Side-chain preferences of a minibinder against a cis-CaaD-like tautomerase

The site examined on this tautomerase cis-CaaD-like domain-containing protein posed a problem of mixed chemistry. Aliphatic side chains and prolines lay among arginines, glutamates and polar loops, so a binder had to cover nonpolar surface while leaving the neighbouring charged and hydrogen-bonding groups with suitable partners. All structures and outcomes described here were computed, and none was measured.

Target sequence: MPLWKIYHPVGAFTGEDKQALSKRITEIYSPVLPRFYVGVIFQEIAADSFYIGGEPTKNFVRIHADHIARTLNSDEARARFLARVDAALDPFIKDRGFDWEFHVDETPFELWTIQGLRPPRPGTEDEKRWIAENKPSPRTHA

Starting minibinder, 92 residues: SKPLTYDEVLNYMIDELDKLINSDDDDDLYDNFFFSMLEVSFAVDRIPDEKLRKKARKIMKEIISEVQDVGGDPDKQRKAFRKMRDKVKKNQ

Modelled complex:
């Protein structure tokens, strides 16, 4: 469901930083979503390949999350979610003195598959099974 | 983050459930519940007392489980919200 892409300078984060940050991002959603729904990709960007305002940067982290099949439907909900994002990221980004920018894309449920399977609608028995197993699985009628 | 008391967090759960019960937007109801429970989870984490924090987390998990069990019908979802709101009030 959420896919996070984190574009950052080469060397900005250690492997340990990436693992810890990925866990914090996953924990934003895991009270209600299967953990395997949450994907995080770190993309290292060389110094001559990353520009802000037409100028090269060595200190910028650009982040976006695609929320597939879940929508933030009020300004209050959007503001609260963005405050959650700040709380998850600050120890690794703001507190380390990076400049940064975050945004959310929203993608319709109808445009989503996992392992070639159509994911279950929220609150269905299939979703309960995927949550309990923490993996996608077809319905089995042996 | 500022510490929260157990009672403040349970009041927050009640307030979020009341917003959902009183919402007239059936199409958004589950998504709104989903994001409300993320915020409740973060509020629970701000309870300093470990014993009370675990108690609040158990209540939150019961809310999530009850709502997930009724499926996608908005009328059944609102009924589950009311049931769980009343249960949260009993734990105050």
């Amino acid at each position: 469901m959420p896919l996070w892409k984190i574009y950052h300078p080469v060397g900005a984060f250690t492997g340990e930083d990436k693992q810890a940050l990925s866990k914090r991002i996953t924990e934003i959603y895991s009270p209600v979503l299967p953990r395997f729904y949450v994907g995080v990709i770190f993309q290292e960007i060389a110094a001559d390949s990353f520009y802000i305002g037409g100028e090269p940067t060595k200190n910028f982290v650009r982040i976006h999350a695609d929320h597939i099949a879940r929508t933030l439907n009020s300004d209050e909900a959007r503001a609260r979610f963005l405050a959650r994002v700040d709380a998850a990221l600050d120890p690794f980004i703001k507190d380390r003195g990076f400049d940064w920018e975050f945004h959310v894309d929203e993608t319709p449920f109808e445009l989503w598959t996992i392992q070639g399977l159509r994911p279950p609608r929220p609150g269905t028995e299939d979703e309960k099974r995927w949550i309990a197993e923490n993996k996608p699985s077809p319905r089995t009628h042996a | 983050s500022k510490p929260l008391t157990y009672d403040e967090v349970l009041n927050y759960m009640i307030d979020e459930l009341d917003k959902l019960i009183n919402s007239d937007d059936d199409d958004d109801l589950y998504d709104n519940f989903f994001f409300s429970m993320l915020e409740v989870s973060f509020a629970v984490d701000r309870i300093p007392d470990e014993k009370l924090r675990k108690k609040a987390r158990k209540i939150m998990k019961e809310i999530i489980s009850e709502v997930q069990d009724v499926g996608g019908d908005p009328d059944k979802q609102r009924k589950a919200f009311r049931k769980m709101r009343d249960k949260v009030k009993k734990n105050q």

In the starting model, the binder's second helix supplied most of the interface, with its F35 lying against target H67, R70, T71, L72 and F81. The first helix faced target E76 and R80, while the third helix and the loop after it reached target K128 and G123. Each trial was built on and compared with the reference, meaning the best design up to that point. All mutations were in the binder.

Trial 1 introduced F34->P in the second helix, where the phenylalanine had rested on target V32, L33 and R70. Predicted affinity fell sharply. The complex could not be modelled with confidence. Proline lacks a backbone amide hydrogen and probably disturbed the main binding helix.

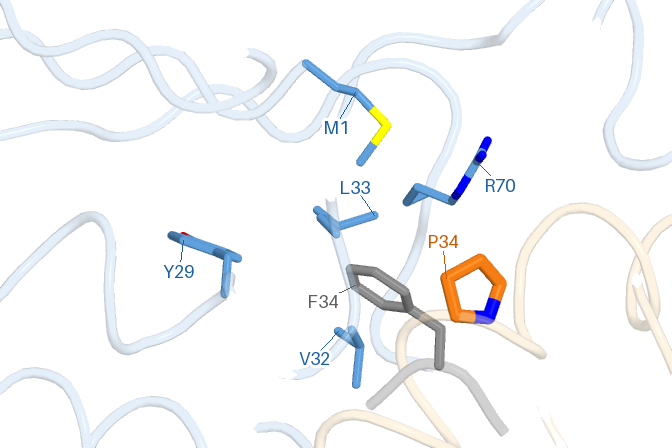
The F34->P site, with the old side chain in gray, the new one in orange and target residues, including V32, L33 and R70, in blue. Dashes in these pictures mark polar contacts in a single prediction; the text goes by what most predictions agree on, which may be fewer bonds.

Trial 2 tested D28->Q + S41->L. Binder D28, in the loop before the second helix, had touched target N73, and S41, within that helix, had touched target P31. The pair was predicted to be strongly deleterious, and no reliable binding arrangement emerged. Leucine may have been too bulky beside the target proline, although its effect was not separated from that of the glutamine.

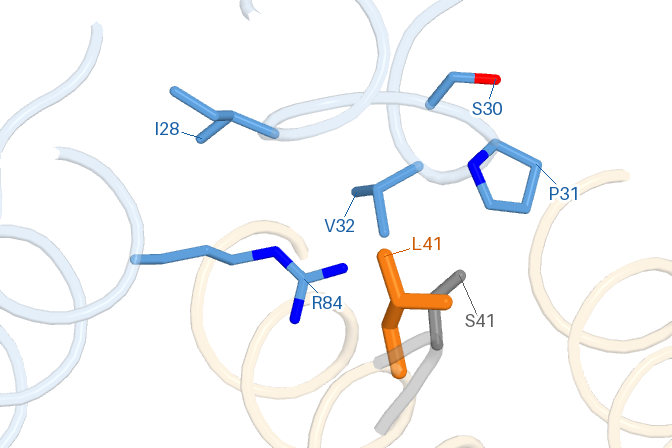
S41->L beside target I28, P31 and V32.

In trial 3, Y30->M replaced a second-helix tyrosine that had lain against target P122. Predicted affinity fell, and the binder's placement became uncertain. Aromatic rings often stack well on proline, and a flexible methionine was plausibly a poor substitute for that flat face.

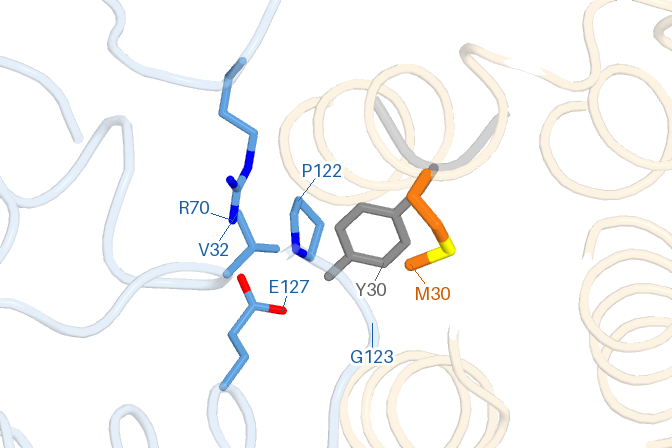
Y30->M with target R70, P122 and E127.

Trial 4 combined K19->L + F34->Y. The first-helix lysine had formed a salt bridge with target E76 while sitting near the like charge of target R80, and the phenylalanine had covered target V32, L33 and R70. A large fall in predicted affinity followed. With no dependable model of the complex, the lost salt bridge and the cost of burying a tyrosine hydroxyl both remained possible causes.

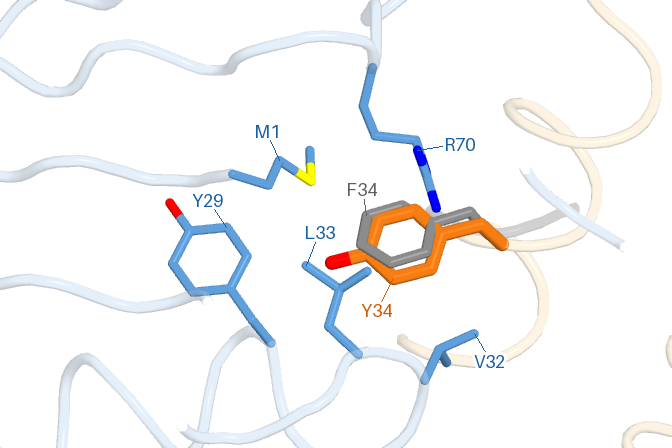
F34->Y among target Y29, V32, L33 and R70.

Trial 5 made the mutation L38->I, at a second-helix position that had contacted target I28, Y29 and V32. Predicted affinity rose substantially, and this variant replaced the starting design as the reference. Isoleucine retained the contacts with target I28 and V32, and binder Y30 now reached target R70. The two isomers differ only in where they branch, so the gain probably reflected a better fit of shape to this nonpolar patch, though the contacts did not explain its size.

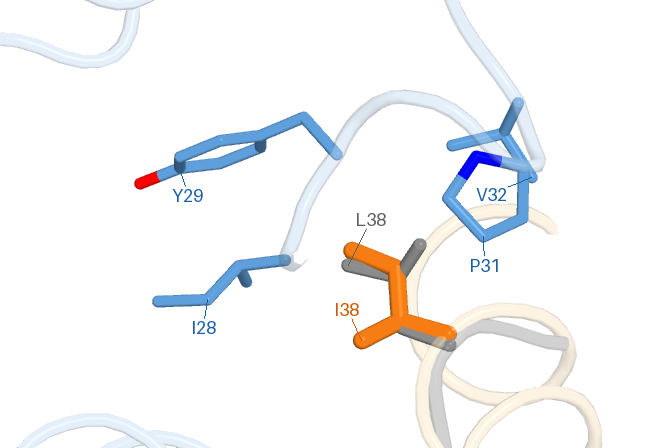
L38->I facing target I28, Y29, P31 and V32.

Trial 6 examined D28->H, at the loop residue that had touched target N73. The mutation was predicted to be beneficial and was carried forward with I38. Histidine met the same asparagine, so no new partner accounted for the gain. A largely neutral ring may have sat against the amide more comfortably than a strongly hydrated carboxylate.

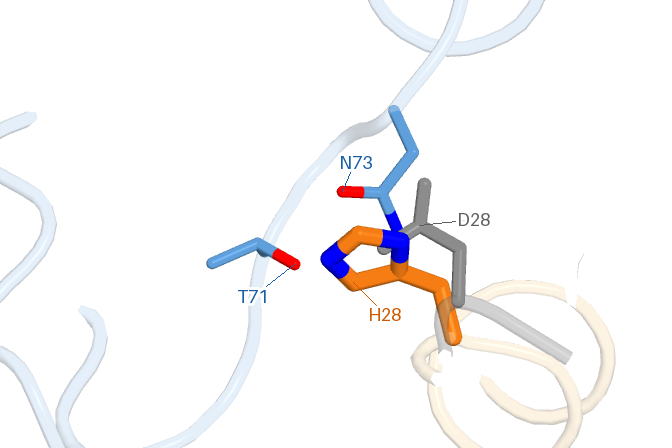
D28->H next to target T71 and N73.

In trial 7, D31->L + S41->N altered the second helix at two points. The aspartate had lain against target R70 and hydrogen-bonded to both the backbone and side chain of target T71, while the serine had met target P31. Predicted affinity fell steeply, and the model gave no trustworthy bound structure. A leucine side chain cannot form those hydrogen bonds, which offered one likely reason, but the larger residue at position 41 could also have contributed.

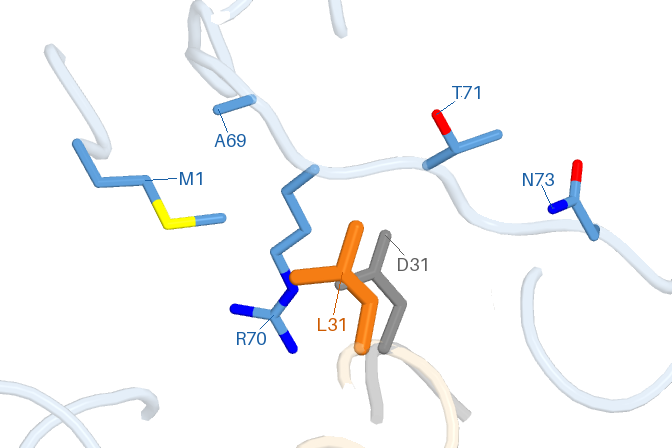
D31->L with target A69, R70, T71 and N73.

Trial 8 paired E16->W + D31->R. Binder E16, on the first helix, had made a salt bridge with target R80, and D31 had engaged target R70 and T71. Together the mutations were predicted to be highly deleterious. New contacts could not be assigned reliably. Removing two acids and adding a positive charge presumably suited this arginine-rich surface poorly.

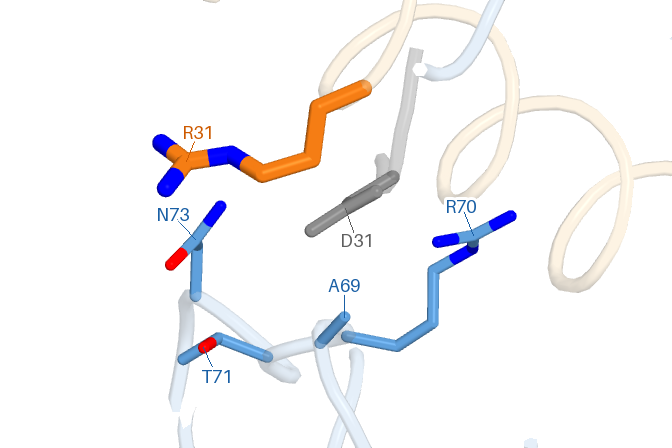
D31->R near target R70, T71 and N73.

Trial 9 tested F34->W alone. In the reference, the phenylalanine touched target Y29, V32, L33 and R70. Predicted affinity fell by a wide margin. Tryptophan reached the same residues, but binder Q68 lost a hydrogen bond to the backbone of target V32, and binder E16 came near the like charge of target E76. The larger ring may have fitted only by shifting the binder at the expense of other interactions.

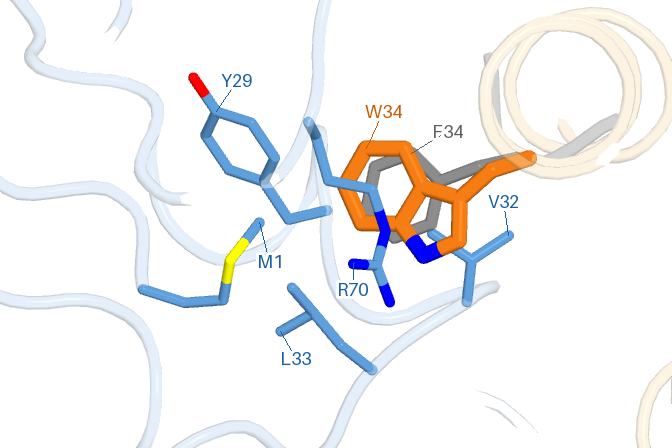
F34->W alongside target Y29, V32, L33 and R70.

Trial 10 introduced D31->P + E39->D, both in the second helix. Binder D31 had hydrogen-bonded to target T71, and E39 had touched target R80 and formed a salt bridge with target R84. The result was a large fall in predicted affinity. Proline only grazed target T71 and N73, and binder Y12 lost its hydrogen bond to target R80, although the new aspartate paired with both arginines. The added charge pairing apparently did not compensate for the missing hydrogen bonds and any backbone strain.

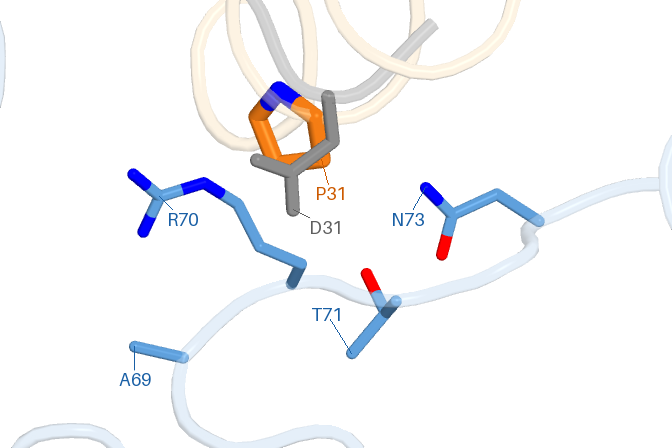
D31->P at the target loop bearing A69, R70, T71 and N73.

In trial 11, E16->R + H28->T replaced the glutamate paired with target R80 and the histidine beside target N73. This combination was predicted to be deleterious. Threonine kept the asparagine contact. The new arginine formed a salt bridge with target E76 but lay near target R80, and binder K19 lost its own bridge to target E76. Turning an attraction into a repulsion was a plausible cost, as was giving up the histidine.

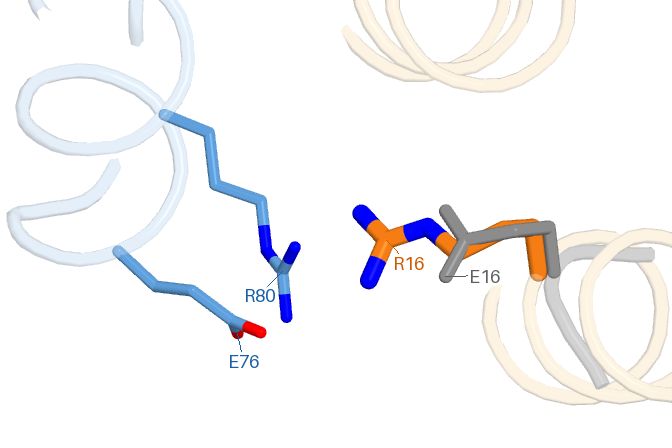
E16->R with target E76 and R80.

Trial 12 examined D31->T + F34->D. The original aspartate had engaged target R70 and T71, and the phenylalanine had contacted target Y29, V32, L33 and R70. Predicted affinity fell. Threonine preserved the hydrogen bond to the backbone of target T71 but not the one to its side chain. Binder D34 still touched target V32 and gained a salt bridge with target R70, which may have partly offset the reduced nonpolar packing and hydrogen bonding.

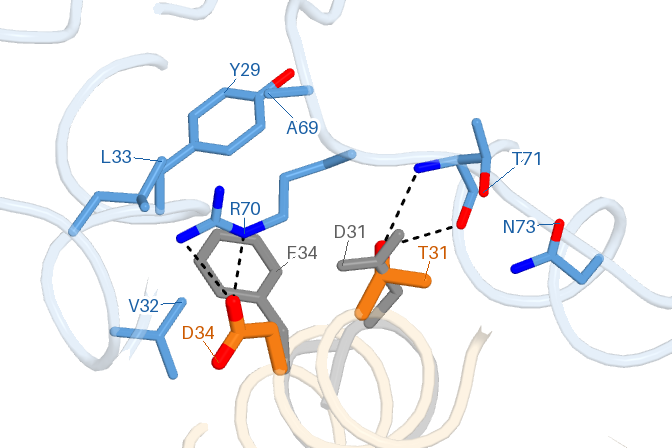
D31->T + F34->D opposite target V32, L33, R70 and T71.

Trial 13 combined D31->E + F42->D, lengthening the acid bonded to target T71 and replacing a second-helix ring that had rested on target I28 and R84. Predicted affinity fell markedly. Glutamate maintained the hydrogen bonds, while binder D42 paired with target R84 and no longer reached target I28. Elsewhere, binder Y30 parted from target R70, and binder Q68 lost its bond to target V32. The longer acid may have displaced the helix, or a charge may have been unfavorable near the target isoleucine; the trial did not distinguish these.

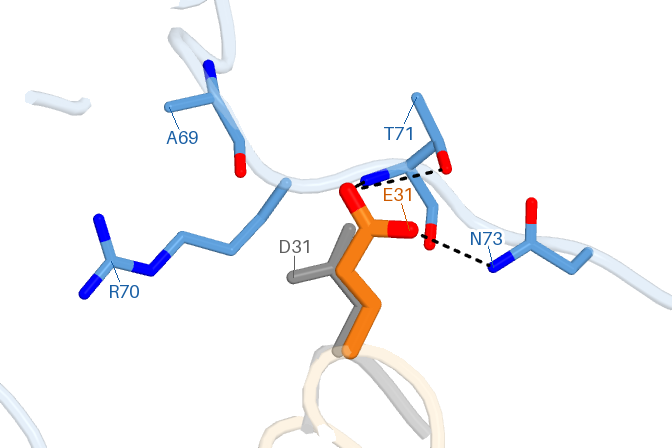
D31->E beside target A69, R70, T71 and N73.

Trial 14 tested Q68->R + G72->E. The third-helix glutamine had hydrogen-bonded to the backbone of target V32, and the glycine in the following loop had only brushed target P122. Predicted affinity rose, and both mutations entered the reference. Binder R68 lay against target E127 and I131, forming a salt bridge with the former and a backbone-to-backbone hydrogen bond with target G123. Binder E72 contacted target R121 and P122 and paired with that arginine. Extending the interface with complementary charges probably helped, though neither mutation could be credited alone.

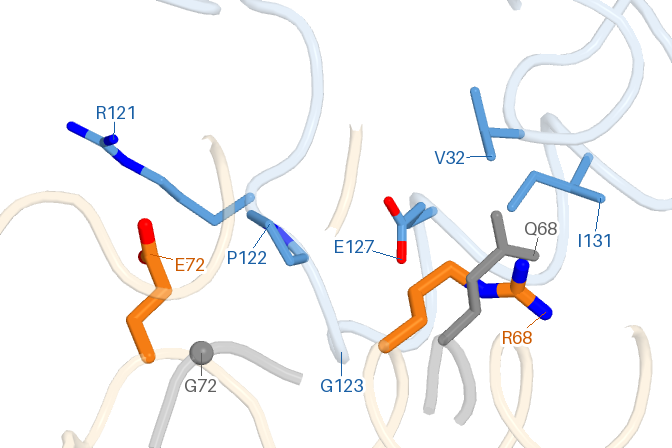
Q68->R + G72->E with target R121, P122, G123, E127 and I131.

In trial 15, F34->L + F42->A replaced two rings, the first in contact with target V32, L33 and R70 and the second with target I28 and R84. The pair was predicted to be beneficial and was retained in the reference. Leucine still met target V32 and R70, whereas alanine scarcely reached target R84. Binder I38 lost contact with target I28, and binder R68 lost its salt bridge with target E127. These sparser contacts did not explain the gain, although a smaller side chain at one or both positions might have let the helix settle with less strain.

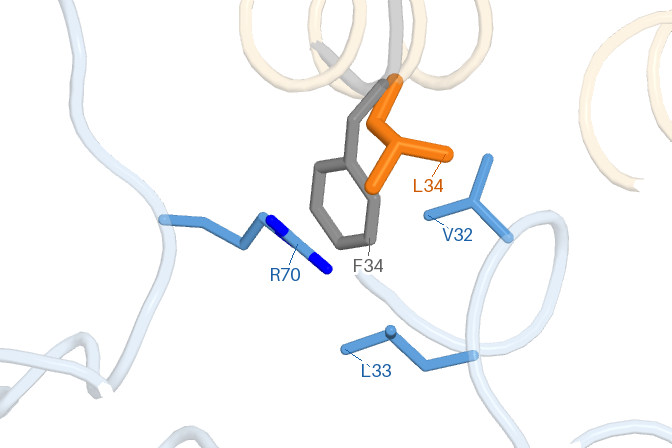
F34->L facing target V32, L33 and R70.

Trial 16 introduced H28->F + E72->I in the binder's loops. The histidine had touched target N73, and the glutamate had lain on target R121 and P122, forming a salt bridge with the arginine. Predicted affinity fell. Phenylalanine contacted target T71 as well as N73, while isoleucine kept only target P122. The lost salt bridge was a likely contributor, and a wholly nonpolar ring may also have been a poor match for the polar target loop.

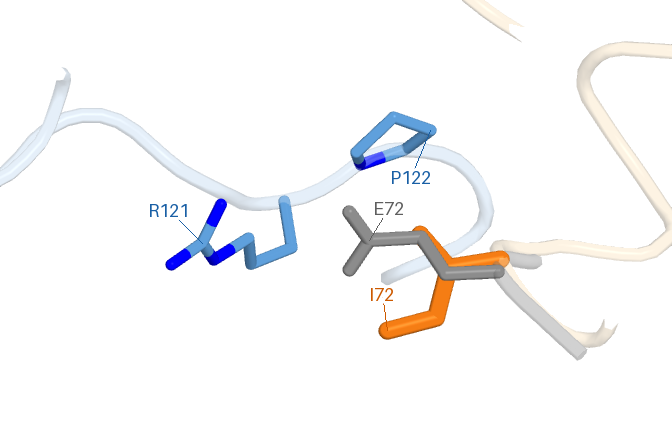
E72->I next to target R121 and P122.

Trial 17 examined D31->Y alone. In the reference, the aspartate formed a salt bridge with target R70 in addition to its hydrogen bonds with target T71. The mutation was predicted to be severely deleterious. Tyrosine lay against target A69, R70 and F109 but made none of those polar interactions, and binder H28 and N32 both lost their hold on target N73. The new packing, even with an added hydrogen bond from binder Y30 to target E127, seemed unable to replace the polar network around the small acid.

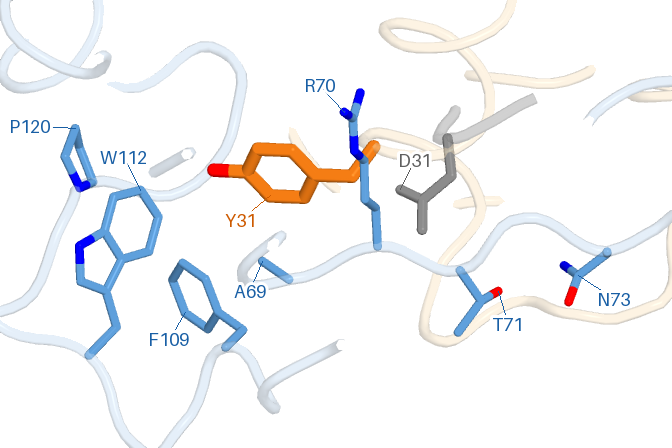
D31->Y among target A69, R70, T71, N73 and F109.

The best design overall was the variant from trial 15, which carried D28->H + F34->L + L38->I + F42->A + Q68->R + G72->E. Its predicted affinity was far above that of the start, and its interface was modelled with confidence.

Final sequence: SKPLTYDEVLNYMIDELDKLINSDDDDHLYDNFLFSMIEVSAAVDRIPDEKLRKKARKIMKEIISEVRDVGEDPDKQRKAFRKMRDKVKKNQ

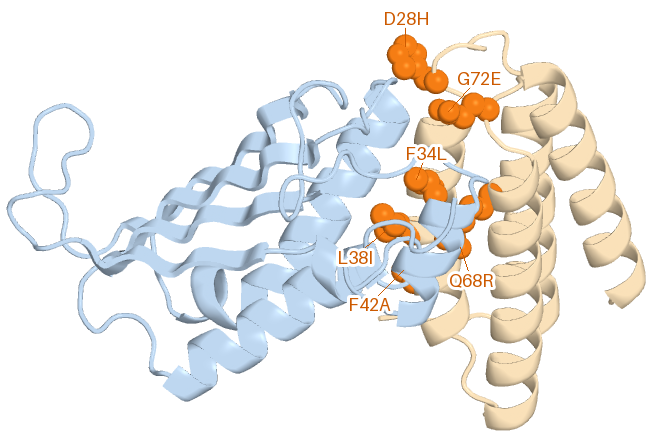
The whole final complex, with the target in pale blue, the binder in pale orange and the side chains that differ from the start as orange spheres.

Taken together, the predictions favored a second helix that offered moderately sized aliphatic residues to target V32 and a short acid to target R70 and T71. Isoleucine at binder position 38 gave the largest predicted gain from a single mutation, and leucine at 34 was favored jointly with alanine at 42. Every variant that replaced binder D31 fared worse, although only tyrosine was tested there alone. Tyrosine was preferred to methionine at binder position 30, beside target P122, and histidine to aspartate at 28, beside target N73. Binder Y12, N32 and F35 made the same contacts in the starting and final models, but their importance was not tested by mutation.

Around this centre, the favored design matched the target's charges, with binder E16, E39 and E72 facing target R80, R84 and R121, and binder K19 and R68 lying near target E76 and E127. The predictions argued against proline or tryptophan at binder position 34 and tyrosine at 31. On the weaker evidence of paired mutations, they also argued against enlarging binder S41, placing an acid at 34 or 42, and removing the acids that faced the target's arginines.